The target is a pyrin domain-containing protein from Carangaria.

Target sequence: MSFDFIKQILLETLNGLSHKELKKYKWFLQFSYFKRGLPQIPWSQLEKADRAELVDLMMEMCDQQSVEVTREVFMDMNRTDLVQRLSETSSGLGVNFNYTKKLSLKEN

Starting minibinder sequence: NPEAEKKLKKFIKFIKKQYLHFHDLVDDDEKLKKKGKIALDALKEAKKNGKVSKEFKQSVLDVMADVVNQ

Folding the sequences together gives this model.
């Protein structure tokens, strides 16, 4: 899967969010990273990031996983409409995304 | 157990950071801000008492997520 194509999907998806929805997305993004054992994006950087900068930060963090991370974030936002749109857009990539978890702790 | 305590400290630090940025998301609703603070304070108190279950940590996440989604 092309790095540039993933960036295009993410950017188009984020461009569809209002400014308030983008703030929610950023907040839940840190949850997704924490659950995955990934570092947090520094909040001073994350708060200032426009949509294109945010896509770049996400691709640096987790590359191809960024689409699945976005699906998880939309599930956490209760935006199943955006989850479905993302699945339709990404289905041409030959990758099946299956999100069966909401915010949950992995270990015990 | 040192590993469990390290993970708990990481969790609490994470929740504190998420709480700091929570206020911008819940706008002017003081009831919602208070609910988020109650969840954070409950987590801190449970840590002092040494009783932080996986289910309790999950309930803290769920409360904060529910408030943000209001």
């Amino acid at each position: 899967m092309s790095f540039d194509f993933i960036k295009q999907i993410l950017l188009e998806t984020l461009n569809g969010l209002s400014h308030k929805e983008l703030k929610k997305y950023k907040w839940f993004l840190q949850f997704s990273y924490f659950k995955r054992g990934l570092p947090q994006i520094p909040w001073s950087q994350l708060e200032k990031a426009d949509r294109a900068e945010l896509v770049d930060l996400m691709m640096e963090m987790c590359d191809q996983q960024s689409v699945e991370v976005t699906r998880e974030v939309f599930m956490d936002m209760n935006r199943t409409d955006l989850v479905q749109r993302l699945s339709e857009t990404s289905s041409g990539l030959g990758v099946n995304f299956n999100y069966t978890k909401k915010l949950s702790l992995k270990e015990n | 157990n040192p590993e469990a305590e390290k993970k708990l400290k990481k969790f609490i630090k994470f929740i504190k950071k998420q709480y700091l940025h929570f206020h911008d998301l819940v706008d002017d609703d003081e009831k919602l801000k208070k609910k988020g603070k109650i969840a954070l304070d409950a987590l801190k108190e449970a840590k002092k008492n040494g009783k932080v279950s996986k289910e309790f940590k999950q309930s803290v996440l769920d409360v904060m997520a529910d408030v943000v989604n209001q």

All structures and mutation effects here come from comparing computed models, not from measurements.

The first mutant carries Phe11Tyr, in helix 1 of the binder, and predicted affinity falls. Phe11 rests against the target's Phe34 and Leu105, whereas tyrosine keeps only Phe34. A new contact elsewhere, between binder Phe22 and target Trp27, does not make up the difference. The added hydroxyl may be a poor match for these nonpolar neighbours. The starting sequence remains the working design.

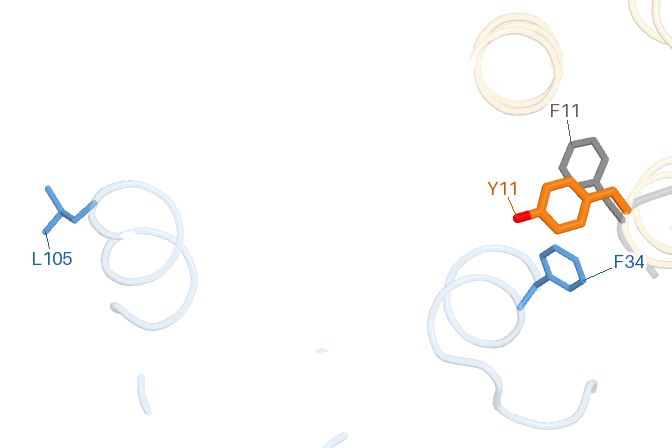
Phe11Tyr beside target Phe34 and Leu105, with the old side chain in gray, the new one in orange and target residues in blue. Throughout, dashed lines are the polar contacts of just the one model drawn; the discussion ignores those that don't recur across predictions.

Lys57Arg, in helix 3, leaves predicted affinity about the same. Lysine lies against the target's Leu105, while arginine keeps the positive charge but only grazes that residue. This contact seems to matter little, and Lys57 stays.

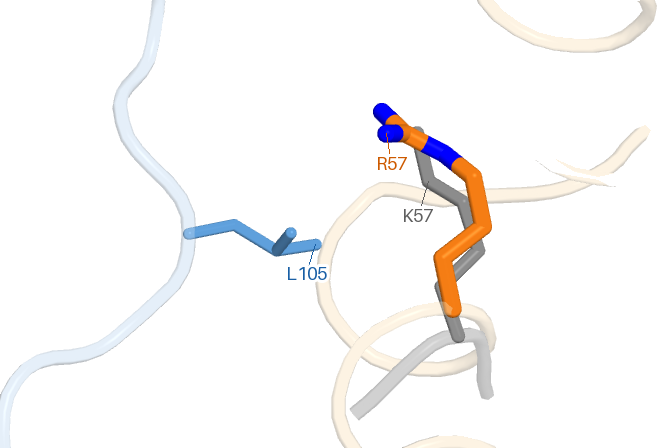
Lys57Arg with target Leu105.

Asn69Trp, near the end of helix 3, is expected to reduce affinity sharply. Asparagine touches the target's Phe28 and Met77 and forms a hydrogen bond to the backbone of its Asp76. Tryptophan finds no lasting contact, and the binder shifts on the target. The bulky ring system probably cannot fit where the small amide bonds, so the working design keeps Asn69.

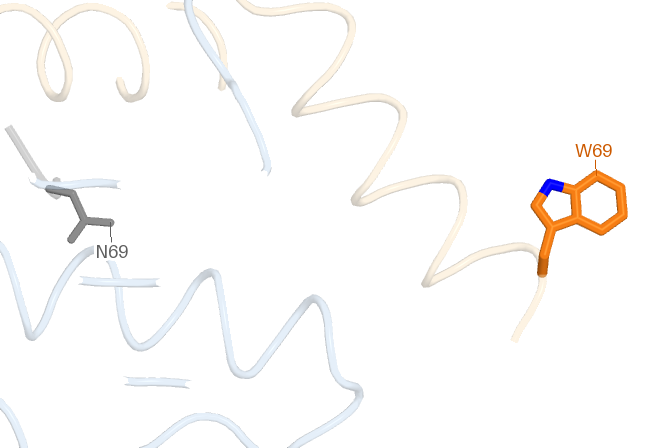
Asn69Trp, with the old binder laid onto the new pose and no target residue near enough to draw.

With Lys7Asp, in helix 1, predicted affinity is essentially unchanged. Neither side chain has a stable partner on the target, which may be why even a charge reversal is tolerated. The mutation is not carried forward.

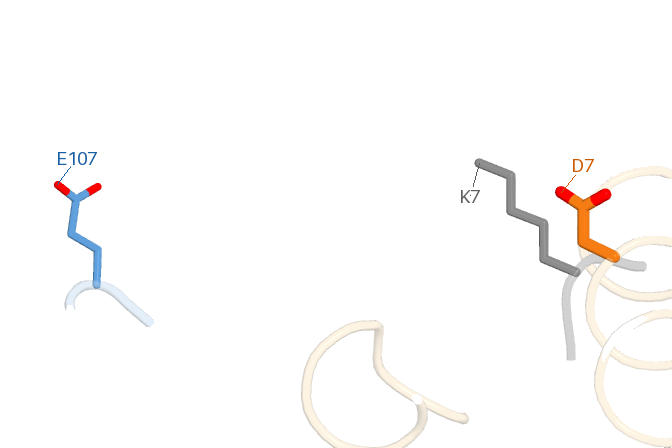
Lys7Asp with target Glu107.

The next mutant carries Met64Phe, in helix 3, and predicted affinity rises. Both methionine and phenylalanine sit against the target's Trp27, so the partner is the same. A likely explanation is that a flat, rigid ring fits the tryptophan better than a flexible chain does and gives up less freedom on binding. Met64Phe joins the working design.

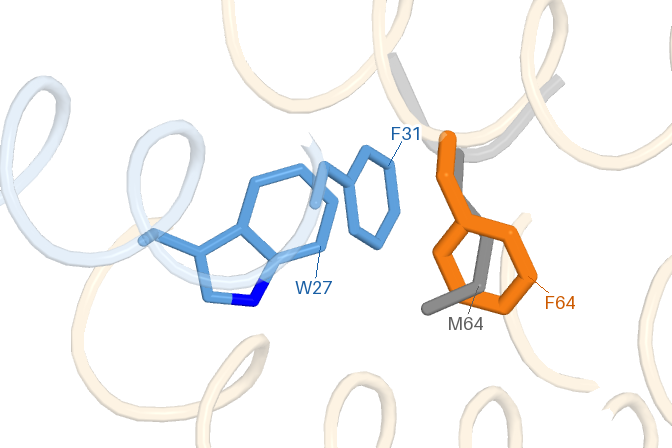
Met64Phe with target Trp27 and Phe31.

His21Tyr, in helix 1, makes little difference to predicted affinity. Histidine leans on the target's Trp43 and hydrogen-bonds to its Glu47. Tyrosine retains the Trp43 contact but loses the bond. Either the larger ring compensates or the bond contributes little, and this mutant cannot distinguish the two. His21 is retained.

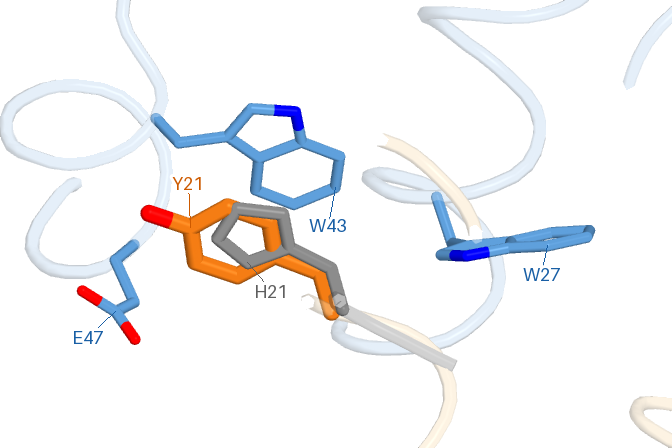
His21Tyr with target Trp27, Trp43 and Glu47.

Back in helix 3, Phe64Trp is expected to reduce affinity. Tryptophan meets the target's Trp27 just as phenylalanine does, so the contacts alone do not explain the loss. Since phenylalanine outperforms both methionine and tryptophan, the site may suit a single ring better than a larger, fused one. Phe64 stays in the working design.

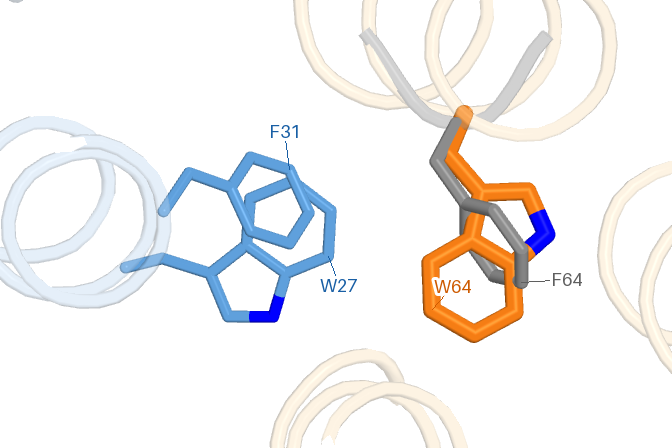
Phe64Trp with target Trp27 and Phe31.

Ala65Phe, one position along helix 3, is expected to enhance affinity. Alanine's methyl group reaches only the target's Phe28. Phenylalanine keeps that contact and adds Trp27, Phe31 and Asp76 of the target. It appears to fill spare room among three aromatic side chains, burying nonpolar surface that alanine leaves uncovered. The working design now carries both Met64Phe and Ala65Phe.

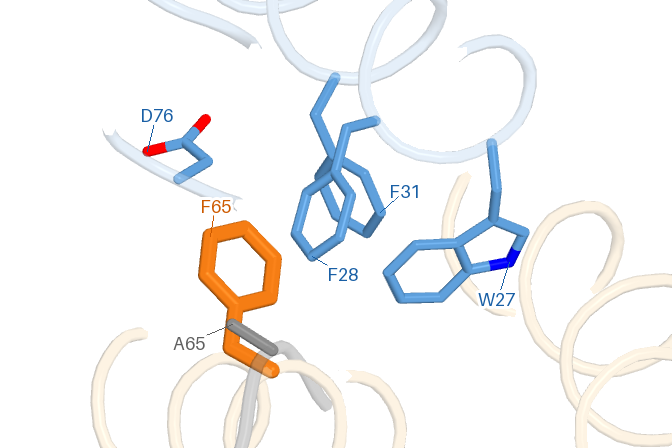
Ala65Phe with target Trp27, Phe28, Phe31 and Asp76.

Lys17Glu, in helix 1, holds predicted affinity roughly level. Lysine has no persistent contact with the target, whereas glutamate touches its Trp43. Meanwhile, binder Phe22, which meets target Trp27 in the working design, loses that contact. The two changes may offset each other, or both may be minor. The mutation is set aside.

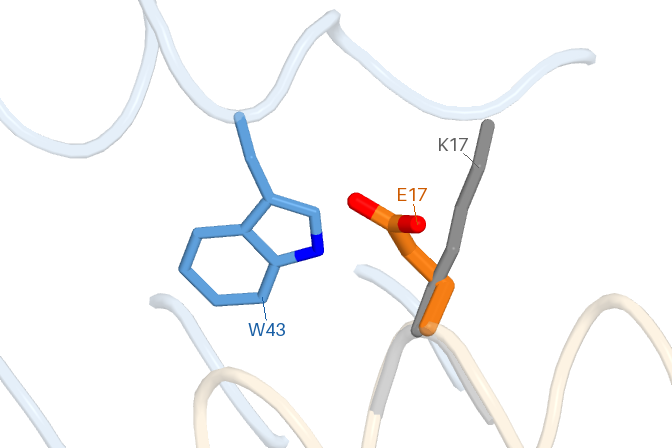
Lys17Glu with target Trp43, the old binder laid onto the new pose.

Leu8Ala, also in helix 1, brings no clear change in predicted affinity. Neither leucine nor the smaller alanine engages the target consistently. Binder Phe22 again parts from target Trp27, this time with no new contact in exchange, which suggests that the pairing is dispensable. The working design keeps Leu8.

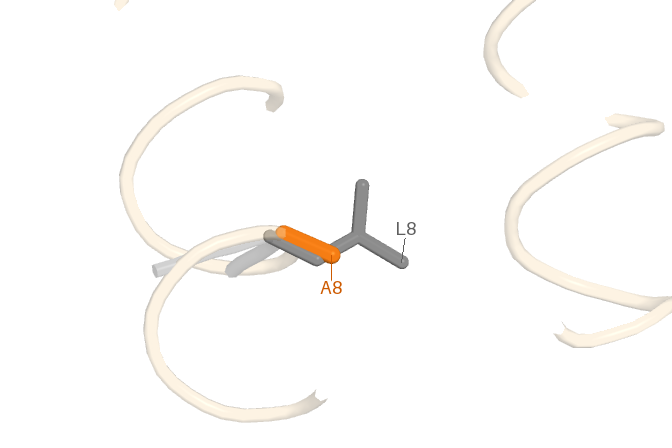
Leu8Ala, with no target residue close enough to draw.

In helix 2, Lys47Tyr is expected to leave affinity much as it is. Neither residue makes a lasting contact with the target, and the contact of binder Phe22 with target Trp27 disappears once more at no evident cost. An added aromatic ring seems to offer nothing when it has no partner within reach. Lys47 remains.

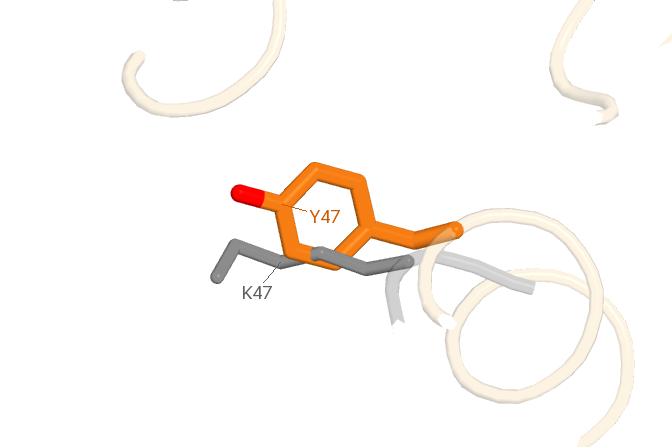
Lys47Tyr, with no target residue near enough to show.

With Phe14Trp, in helix 1, predicted affinity falls steeply. Phe14 nestles among the target's Gln30, Phe31, Phe34 and Gln40. Tryptophan keeps the latter three and adds a hydrogen bond to Gln40, but loses Gln30. Elsewhere, binder Gln18 gains a contact with target Trp43, and binder Asn69 gains one with target Phe28. However, Gln18 also loses its hydrogen bond to the backbone of target Trp27. The larger ring plausibly disturbs a close fit that extends to the next helical turn, costing more than the new contacts return. Phe14 is kept.

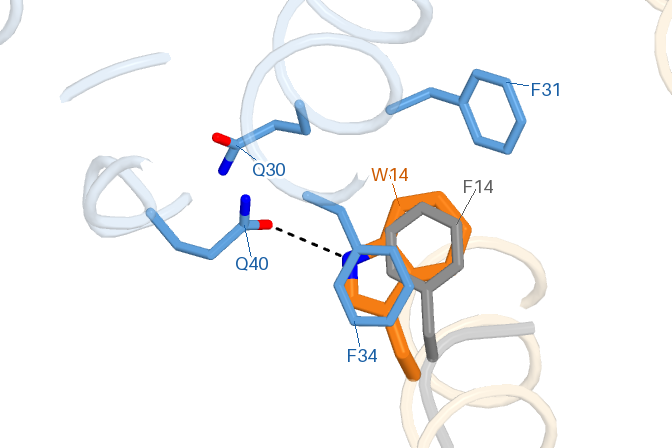
Phe14Trp with target Gln30, Phe31, Phe34 and Gln40, the old binder laid onto the new pose.

Phe11Ile, a turn earlier in helix 1, is expected to reduce affinity greatly. In the current working design, Phe11 touches only the target's Phe34, and isoleucine does the same, so the contacts do not account for the drop. A branched aliphatic side chain may be unable to reproduce the fit of one ring against another. Taken with the tyrosine result, this suggests a preference for a ring that is fully nonpolar. The working design is unchanged.

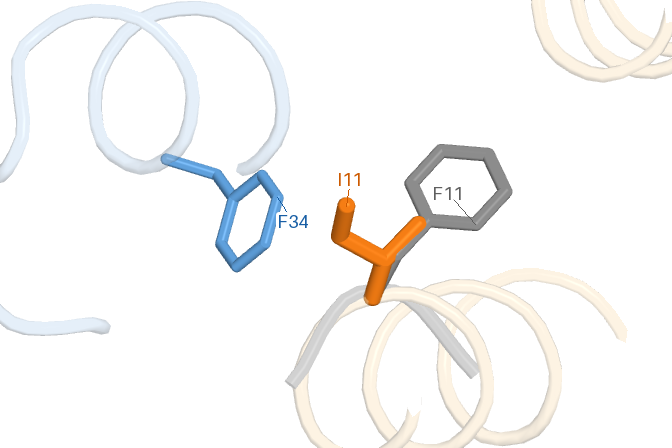
Phe11Ile with target Phe34.

Gln18Asn, in helix 1, produces a large fall in predicted affinity. Gln18 lies against the target's Trp27 and Phe31 and makes two hydrogen bonds with Trp27, one through its own backbone and one to the tryptophan's backbone. The mutant cannot be placed reliably on the target, so its contacts are unknown. Asparagine has the same amide on a chain one carbon shorter, and it may simply fail to reach the target's backbone. Gln18 stays.

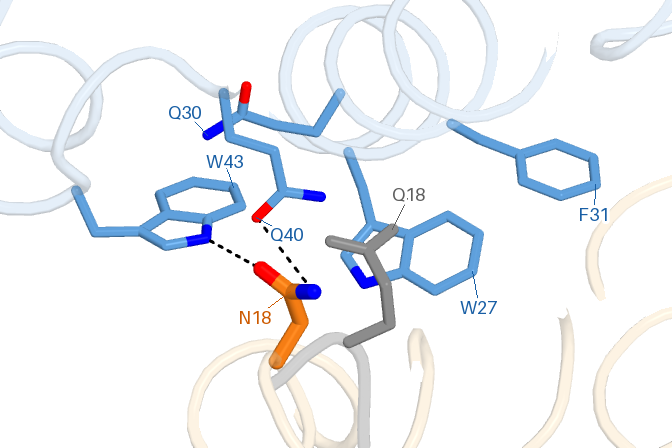
Gln18Asn with target Trp27, Gln30, Phe31, Gln40 and Trp43.

The helix 1 mutation Phe14Gln is expected to reduce affinity by a wide margin. Glutamine gives up the ring's snug fit among target Gln30, Phe31, Phe34 and Gln40, and instead hydrogen-bonds to Gln30 and to the backbone of target Ile41. The binder changes position, and its His21 loses the bond to target Glu47. New polar bonds appear to be a poor substitute for a buried ring here, and the mutation is dropped.

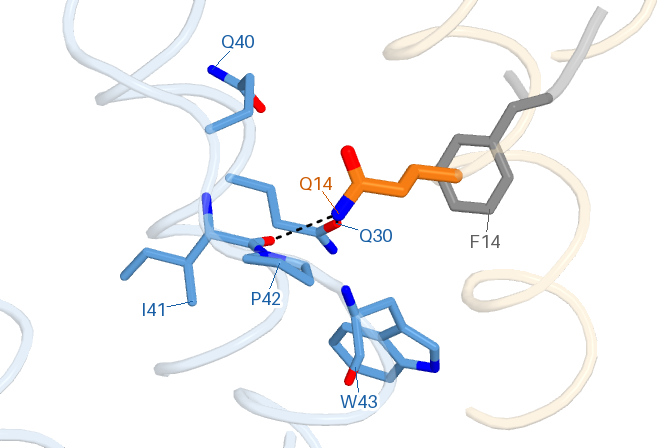
Phe14Gln with target Gln30, Gln40, Ile41, Pro42 and Trp43, the old binder laid onto the new pose.

With Phe14Ser, at the same position, predicted affinity falls sharply. The modelled complex is too uncertain for its contacts to be read. Serine is small and polar, and it presumably leaves the space beside the target's Phe31 and Phe34 unfilled. Together with the tryptophan and glutamine mutants, it points to a site that is sensitive to both size and chemistry. Phe14 remains in place.

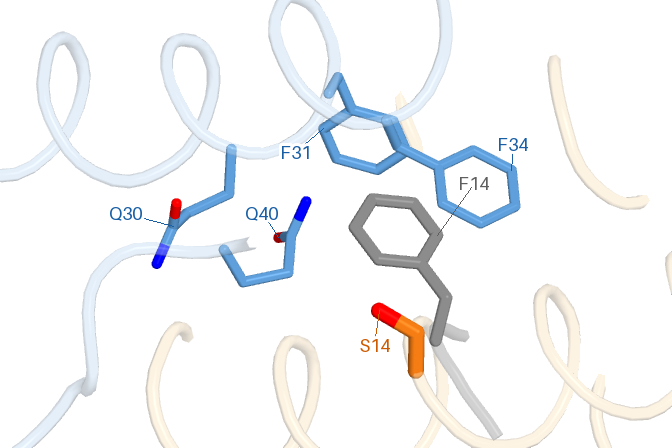
Phe14Ser with target Gln30, Phe31, Phe34 and Gln40, the mutant laid onto the earlier design's pose.

The best design overall is the working design with Met64Phe and Ala65Phe. Its predicted affinity is higher than that of the starting minibinder, and its interface is modelled with confidence.

Final sequence: NPEAEKKLKKFIKFIKKQYLHFHDLVDDDEKLKKKGKIALDALKEAKKNGKVSKEFKQSVLDVFFDVVNQ

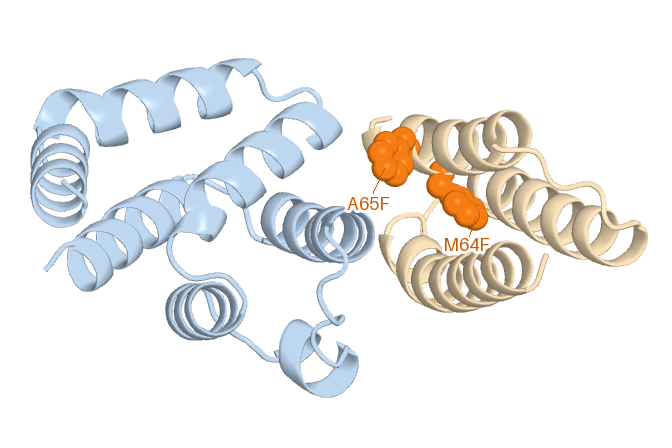
The whole final complex, with the target in pale blue, the binder in pale orange and the side chains introduced by Met64Phe and Ala65Phe as orange spheres.

The predictions favor a binder that uses helices 1 and 3 to cover the target's aromatic patch of Trp27, Phe28, Phe31 and Phe34. On helix 3, they favor phenylalanine at position 64, against target Trp27, and at position 65, where one ring reaches three of those aromatic residues. On helix 1, they favor keeping phenylalanine at positions 11 and 14. Two binder amides also appear to anchor the interface through bonds to the target's backbone: Gln18 at Trp27, and Asn69 at Asp76. Binder position 21 accepts histidine or tyrosine beside target Trp43. The binder's Ile15, Leu25, Leu61 and Val68 add nonpolar contacts, although no mutant tests them.

The changes to avoid, according to the models, are tryptophan at binder positions 14, 64 or 69, a polar side chain at 14, tyrosine or isoleucine at 11, and a shorter amide at 18. The mutations tried at positions 7, 8, 17, 47 and 57, on the fringe of the interface or away from it, make little difference. Predicted affinity for this target benefits most from single nonpolar rings fitted against its aromatic patch, with the hydrogen bonds to its backbone left intact.